# Mutational analysis of a nanobody designed against a MIP18 family-like domain-containing protein

The target is a MIP18 family-like domain-containing protein.

Target sequence: MAGEDELLAALRQVYDPEVGINVVDLGLIYGVAQRDDCVHVEMTLTTPGCPLHDTIGQAVQRALLRVPGVARSEVELVWDPPWTPLMITDAGKRELGWA

Starting nanobody (VHH), numbered sequentially along the chain: EVQLQASGGGFVQPGGSLRLSCAASGALSDNYVMGWFRQAPGKEREFVSAIFMIYGAGHYYADSVKGRFTISRDNSKNTVYLQMNSLRAEDTATYYCAWQPLGLRYKLKKYWGQGTQVTVSS

Predicted starting complex, target first:
């Protein structure tokens, strides 16, 4: 089983092209759960109806599969609560240069 | 390609108020961050306040100005204001407006206005 820190580090390699920072620092990851060798991620996007839904979700799935101990990954898009810019983490704001 | 015009600086006594404005023109994107930084002599530029314009608005403040400064924008969305209340001597600085388009293709580039001087002194 992979540790939560390893899973989050993998997710930080996935960028949101509409904002230009990674999905973790943008505050898009609502939950990560691991059962055996399967990882389930609950996440959202900055814009409902974004045409990049499949692309970002697939990049997240691929990033998780690169973590040792992960054989399967599932990404669930959720819309409640809706994302707002206030969910951007302190690290995300520093990365954008607005902190 | 983006031009920023900042104004509203001046001299004020401690406890006073000033309102800065910054108008953006040119090739503006729909999703952006716009806001204010300041730089006192001999110090590094520091963040003051910003509005994130992506799927709604988010208002943001450095800890040192929370409760005293308010950032807002006009209905056209191309002008932002910084209402500065309860001014202190340590707020003395050149204030710079900045605008940054959001999106990976923009590579975190910021556009800067010329500064406007704020001096808080007896």
């Amino acid at each position: 089983m992979a540790g939560e820190d390893e899973l989050l580090a993998a997710l930080r390699q996935v960028y949101d092209p509409e904002v230009g920072i990674n999905v973790v620092d943008l505050g898009l990851i609502y939950g990560v759960a691991q059962r055996d060798d399967c990882v389930h991620v609950e996440m959202t996007l900055t814009t409902p109806g974004c045409p990049l839904h499949d692309t970002i979700g697939q990049a997240v799935q691929r990033a998780l599969l690169r973590v040792p101990g992960v054989a399967r990954s599932e990404v669930e898009l959720v819309w409640d609560p809706p994302w707002t810019p206030l969910m951007i983490t302190d690290a995300g704001k520093r990365e954008l240069g607005w902190a | 390609e983006v031009q920023l015009q900042a104004s509203g600086g001046g001299f004020v006594q401690p406890g006073g108020s000033l309102r800065l404005s910054c108008a953006a023109s040119g090739a503006l994107s729909d999703n952006y961050v716009m806001g204010w930084f300041r730089q006192a002599p001999g110090k590094e530029r520091e963040f003051v306040s910003a509005i994130f314009m992506i799927y709604g608005a988010g208002h943001y403040y450095a800890d040192s100005v929370k409760g005293r400064f308010t950032i807002s924008r006009d209905n056209s969305k191309n002008t932002v204001y910084l209402q500065m209340n309860s001014l202190r001597a340590e707020d003395t600085a050149t204030y710079y407006c900045a605008w940054q388009p959001l999106g990976l293709r923009y590579k975190l580039k910021k556009y800067w206005g010329q500064g406007t001087q704020v001096t808080v002194s007896s």

All structures and effects on binding are computed predictions, not measurements.

## 1. G103L

Binder G103, in CDR3, makes backbone-to-backbone hydrogen bonds with target E18 and V19. G103L is likely a major setback for binding, and the starting design remains the incumbent. The mutant cannot be placed reliably on the target. Close backbone pairing may leave no room for a side chain, or may need a conformation that favors glycine.

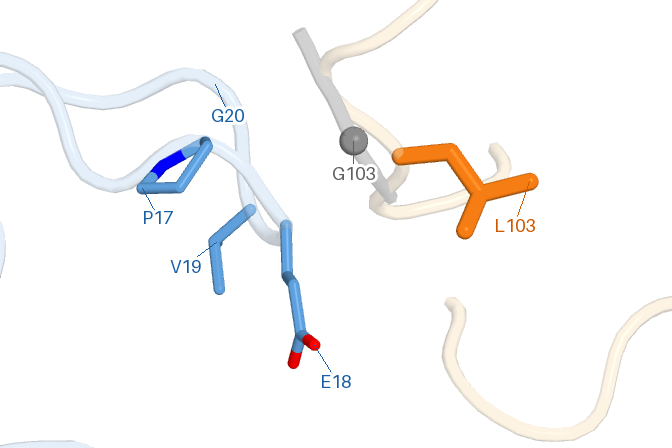
G103L near target P17, E18, V19 and G20, with the old side chain gray, the new one orange and target residues blue. Throughout, dashed lines are the polar contacts of just the one model drawn; only those that persist from model to model count as bonds in the text.

## 2. G58A and L108F

Binder G58 (CDR2) grazes target P85, and binder L108 (CDR3) grazes target G20, E95 and L96. The predicted consequence for complex formation is a gain, and this mutant becomes the incumbent.

A58 packs against target P85 and L86, and F108 against target L96. Binder F52 trades target P85 for K93, binder I54 reaches target V19, and binder Q100 loses its hydrogen bond to the target L96 backbone. Fuller nonpolar packing plausibly helps, though neither mutation can be credited alone.

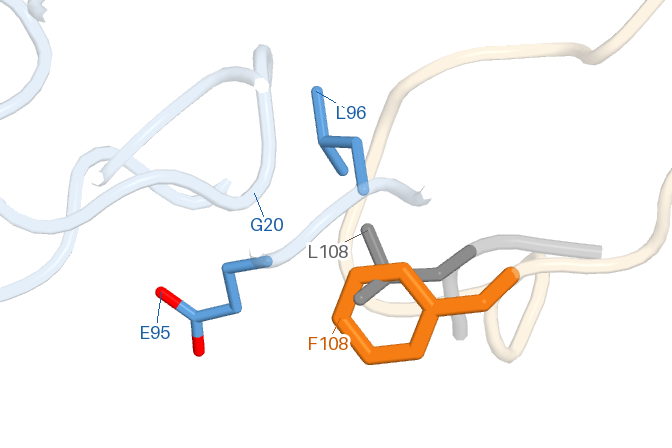
L108F with target G20, E95 and L96.

## 3. F108R

Binder F108 rests against target L96. In the F108R mutant, predicted recognition of the target improves over the incumbent, which it replaces.

R108 packs against target E95 and L96, hydrogen-bonds to the target backbone at G20 and E95, and forms a salt bridge with E95. A flexible, polar side chain may suit this partly polar site better than an aromatic ring.

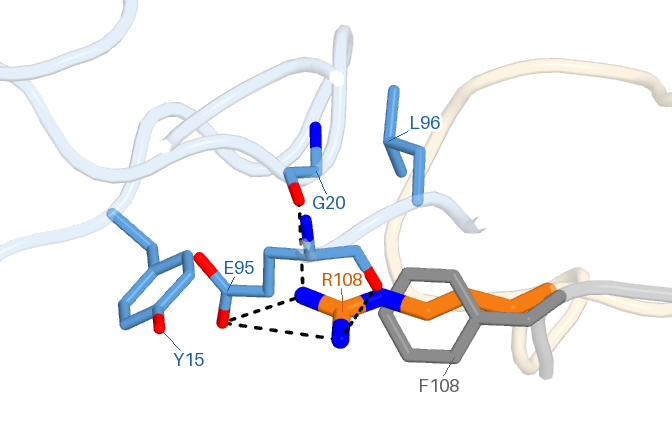
F108R with target Y15, G20, E95 and L96.

## 4. Y55P and A58N

In CDR2, binder Y55 lies against target T46 and T47, and A58 against target P85 and L86. Modelled binding strength for the double mutant is far lower than for the incumbent.

P55 only brushes the target. N58 hydrogen-bonds to target K93 and the P85 backbone but loses L86, while binder N31 gains a bond to the target E18 backbone. The new polar contacts apparently cannot offset the lost packing, and proline may also distort the loop.

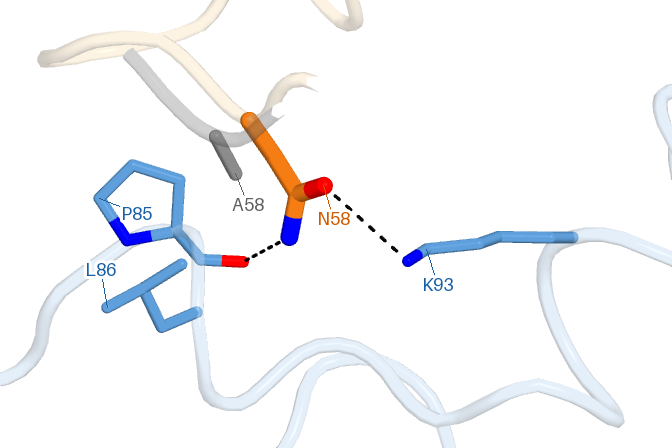
A58N with target P85, L86 and K93.

## 5. R108Q

Binder R108 engages target G20, E95 and L96, including the salt bridge to E95. With R108Q, the incumbent is expected to be roughly matched as a binder, and R108 is retained.

Q108 makes only a glancing contact with target L96, so the contacts do not explain the tie. The salt bridge appears dispensable, and the earlier gain may owe more to replacing phenylalanine with a polar residue.

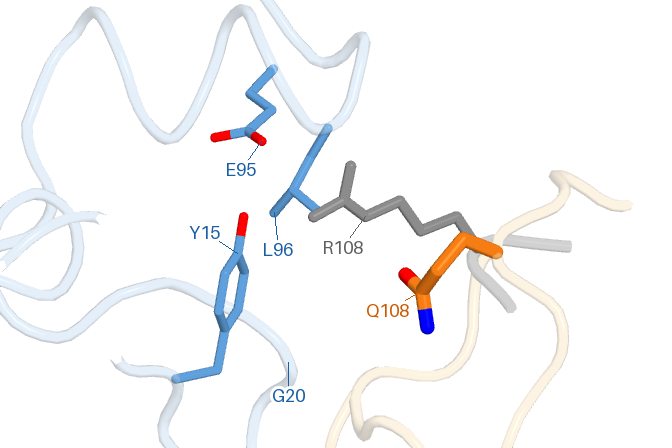
R108Q with target Y15, G20, E95 and L96.

## 6. F52I and L102G

Binder F52 (CDR2) contacts target I88, K93 and W98, while binder L102 (CDR3) contacts target V19 and L96. In predicted binding, the advantage goes heavily to the incumbent.

No dependable complex emerges. Glycine removes a side chain bridging two hydrophobic target residues and may loosen CDR3, a plausible cause that this pair does not isolate.

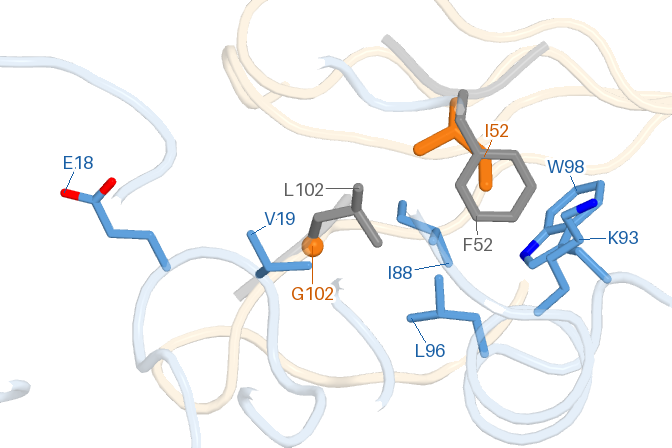
F52I and L102G with target E18, V19, I88, K93, L96 and W98.

## 7. G56V and Q100W

Binder G56 (CDR2) skims target P85, and binder Q100 (CDR3) both packs against and hydrogen-bonds to target W98. The pair is likely a severe setback for binding.

The binding geometry becomes uncertain. Tryptophan may crowd the space around target W98, and valine may strain CDR2.

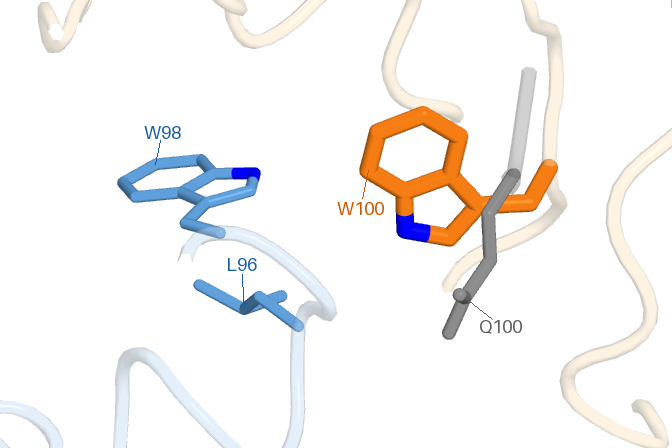
Q100W with target L96 and W98.

## 8. G35P and L104E

Binder G35 (CDR1) lies at the edge of target W98. Binder L104 (CDR3) packs against target Y15, P17 and G20 and pairs its backbone with P17. The computed effect on complex formation is a large loss.

E104 keeps the backbone bond but none of the packing, suggesting that a carboxylate fits this nonpolar patch poorly. P35 remains marginal, yet binder F37 and F47 lose target W98 and A99, respectively, so proline may also disturb the framework.

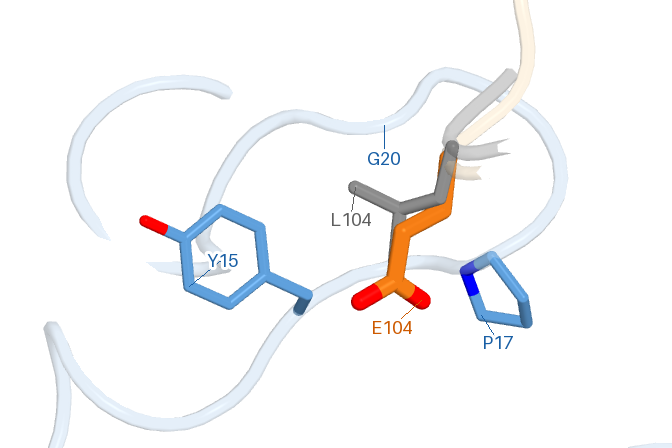
L104E with target Y15, P17 and G20.

## 9. W99I and L102T

Binder W99 (CDR3) scarcely meets target W98, whereas binder L102 spans target V19 and L96. Predicted recognition by this mutant is much poorer than by the incumbent.

The model finds no convincing placement. Threonine is shorter and more polar than leucine and may not cover the patch, while W99 may support the binder's own fold.

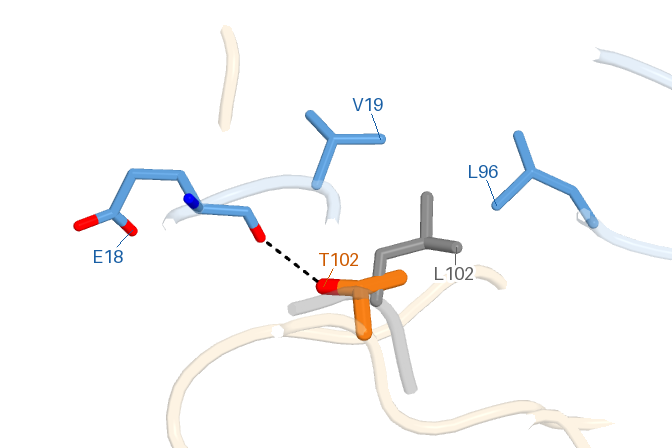
L102T with target E18, V19 and L96.

## 10. Q100M

The side chain of binder Q100 lies against target W98, with which the residue shares a hydrogen bond. Computed binding strength for Q100M is lower than for the incumbent.

M100 packs against target L96 and W98, but the hydrogen bond disappears, as does one from binder K110 to the target L96 backbone. Polar pairing seems worth more here than extra hydrophobic contact.

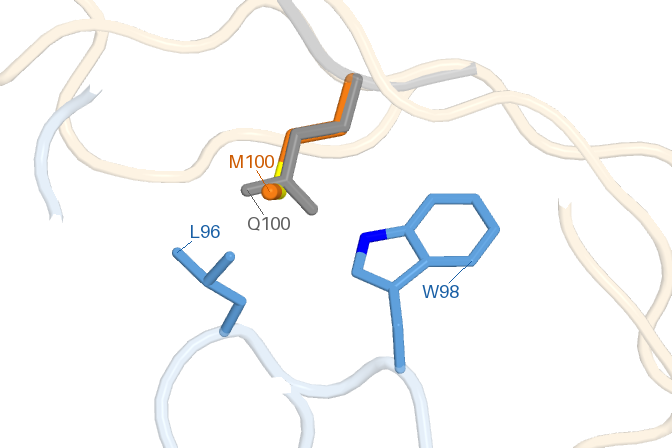
Q100M with target L96 and W98.

## 11. I54L and L102R

Binder I54 (CDR2) touches target V19 and W83, and binder L102 touches target V19 and L96. Against this mutant, the incumbent is expected to be by far the better binder.

The complex is poorly defined. Arginine would bring a charge onto a hydrophobic patch, although altered branching at position 54 could contribute.

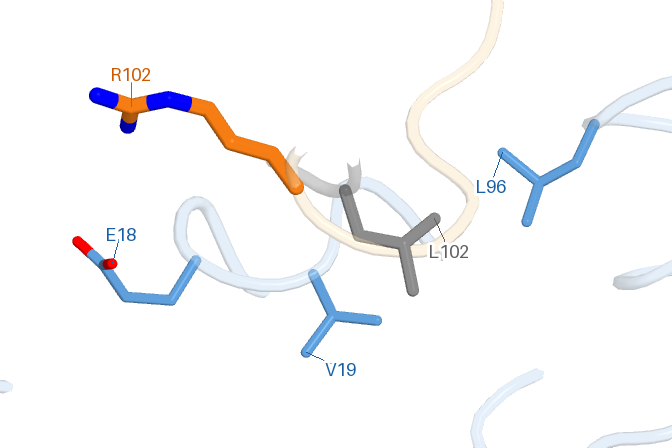
L102R overlaid on the incumbent's pose, with target E18, V19 and L96.

## 12. G103I

In the incumbent, binder G103 pairs its backbone with target V19. For G103I versus the incumbent, predicted binding strongly favors the incumbent.

I103 packs against target E18, but the backbone bond is lost. Binder I54 and L102 both lose target V19, and binder L104 loses target Y15, despite new contacts from binder Y55. As with leucine, added bulk probably prevents CDR3 from seating closely.

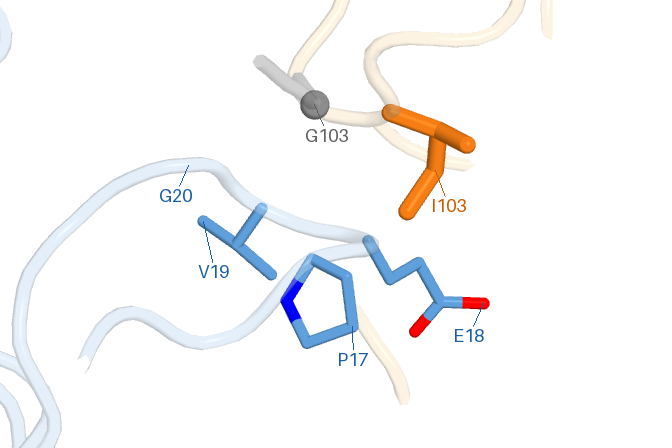
G103I with target P17, E18, V19 and G20.

## 13. F52Y and A57F

Binder F52 sits against target I88, K93 and W98, and binder A57 (CDR2) grazes target P85. Together the mutations are likely a major setback for binding.

Y52 retains only target I88, and F57 finds no lasting contact, although binder Y60 reaches target L86. The added hydroxyl may fit poorly, or the new ring at position 57 may shift the loop.

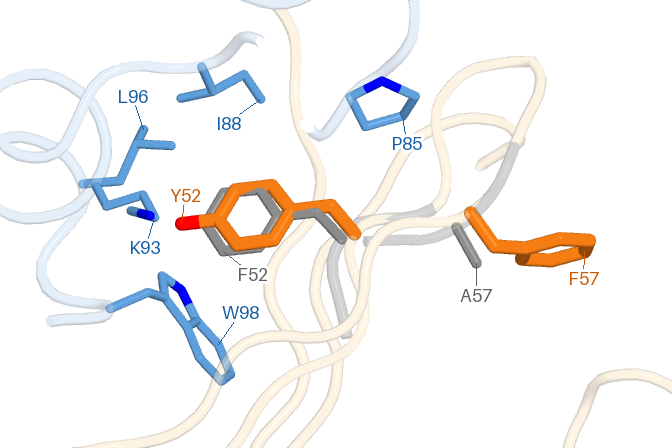
F52Y and A57F with target P85, I88, K93, L96 and W98.

## 14. A50H and F52Y

Binder A50 (CDR2) and F52 both contact target W98, with F52 also reaching I88 and K93. The predicted result for complex formation is a large loss.

No reliable arrangement is found. Both mutations add size and polarity beside target W98, probably crowding it.

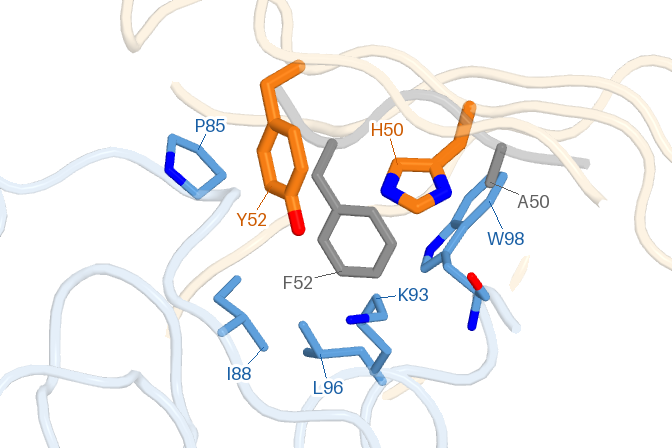
A50H and F52Y with target P85, I88, K93, L96 and W98.

## 15. G56F

Binder G56 makes only slight contact with target P85. In the G56F mutant, modelled recognition is poorer than in the incumbent.

F56 packs against P85, so the contacts do not account for the decline. The loop may depend on glycine's conformational freedom.

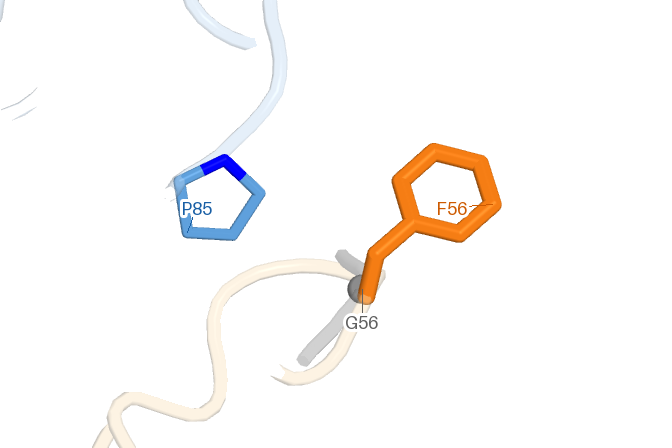
G56F with target P85.

## 16. A50L and L102H

Binder A50 abuts target W98, and binder L102 covers target V19 and L96. Predicted binding strength falls far below that of the incumbent.

The mutant has no well-defined position on the target. Leucine may intrude on the space for W98, and histidine may be too polar for the V19 and L96 patch.

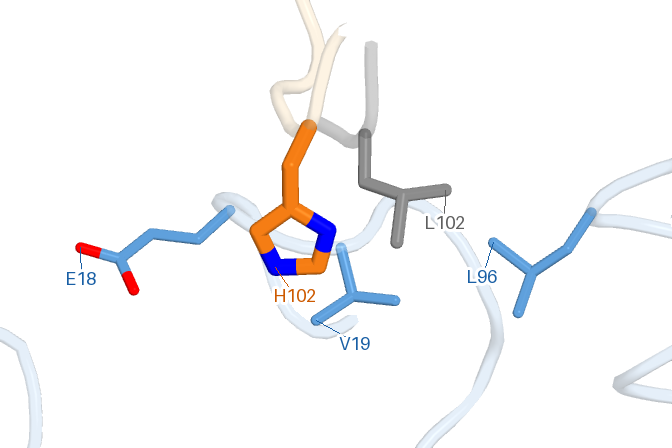
L102H with target E18, V19 and L96.

## 17. F52I and I54V

Binder F52 contacts target I88, K93 and W98, and binder I54 contacts target V19 and W83. The incumbent is expected to be outperformed by this mutant, which takes its place.

I52 keeps target I88 and K93 but releases W98, while V54 keeps both partners and adds target T46. Framework residue Y60 of the binder now packs against target W98 and hydrogen-bonds to its backbone instead of that of P85. The smaller side chains may let CDR2 settle more closely, though their contributions are not separated. The tolerance of I52 here points toward L102G as the main liability in mutant 6.

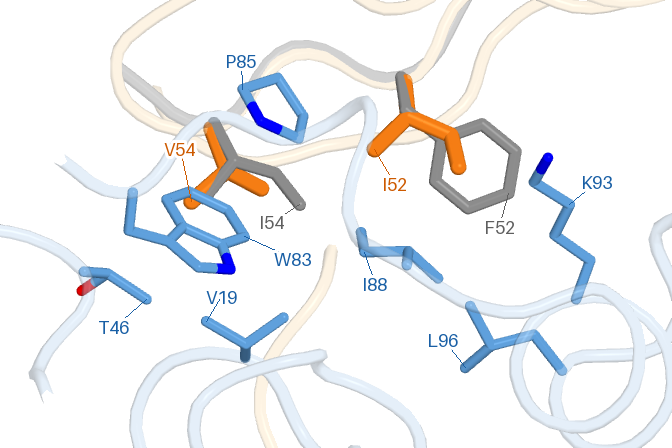
F52I and I54V with target V19, T46, W83, P85, I88, K93 and L96.

## 18. W99Y and L102R

Binder W99 is peripheral to target W98, and binder L102 packs against target V19 and L96. The predicted binding comparison favors the incumbent by a wide margin.

The model cannot settle on a complex. Every mutant lacking L102 shares this result, which suggests that its hydrophobic packing matters, although each also carries a second mutation.

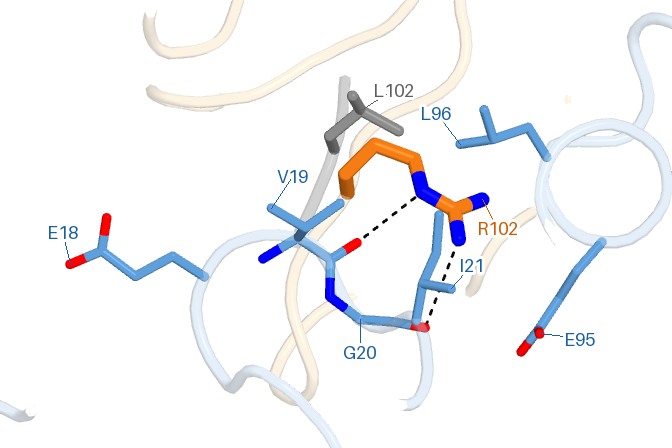
L102R with target E18, V19, G20, I21, E95 and L96.

## 19. V54W and R108W

Binder V54 fits among target V19, T46 and W83, and binder R108 engages target G20, E95 and L96. The double substitution is likely a severe setback for binding.

No credible placement results. Tryptophan may overfill the site at position 54, and it replaces a polar residue at position 108; either could be responsible.

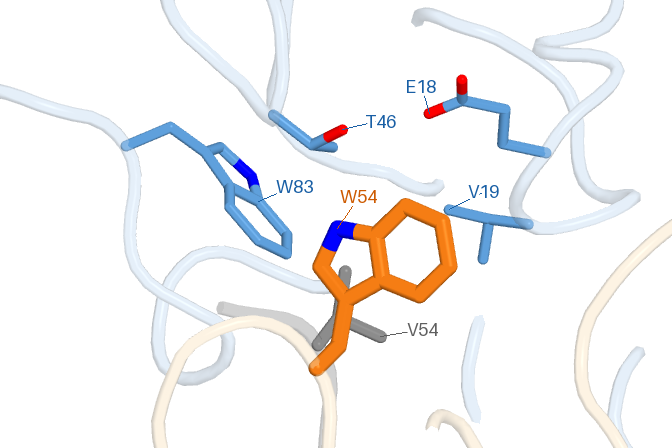
V54W with target E18, V19, T46 and W83.

## Final design and target preferences

The best design is mutant 17, carrying F52I, I54V, G58A and L108R. Its interface is modelled with confidence, and its predicted binding is far better than that of the starting nanobody.

Final sequence: EVQLQASGGGFVQPGGSLRLSCAASGALSDNYVMGWFRQAPGKEREFVSAIIMVYGAAHYYADSVKGRFTISRDNSKNTVYLQMNSLRAEDTATYYCAWQPLGLRYKRKKYWGQGTQVTVSS

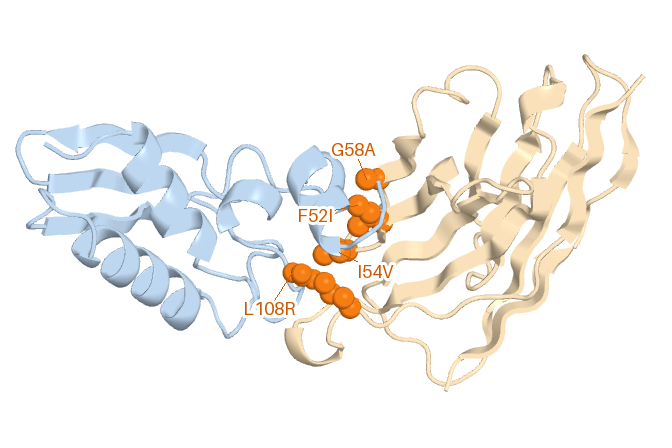
The final complex, with the target pale blue, the binder pale orange and side chains that differ from the start as orange spheres.

The predictions favor enclosing target W98 with binder V33, F37, F47, A50, Y60, A98, Q100 and K110. Position 50 appears best kept small, and hydrogen-bonding glutamine is preferred to methionine at 100.

Along the target loop from Y15 to G20, they favor glycine at binder position 103 for backbone pairing, flanked by hydrophobic L102 and L104. Near target E95, arginine and glutamine serve about equally at binder position 108, so a polar side chain seems sufficient.

In CDR2, the favored set is compact, nonpolar I52, V54 and A58, with Y55 against target E18, T46 and T47 and glycine at 56. The models disfavor bulk at binder positions 56 and 103. On the less direct evidence of double mutants, they also disfavor larger residues at 50 and 54, tyrosine at 52, proline at 35 and 55, and polar, charged or glycine replacements for the CDR3 leucines at 102 and 104.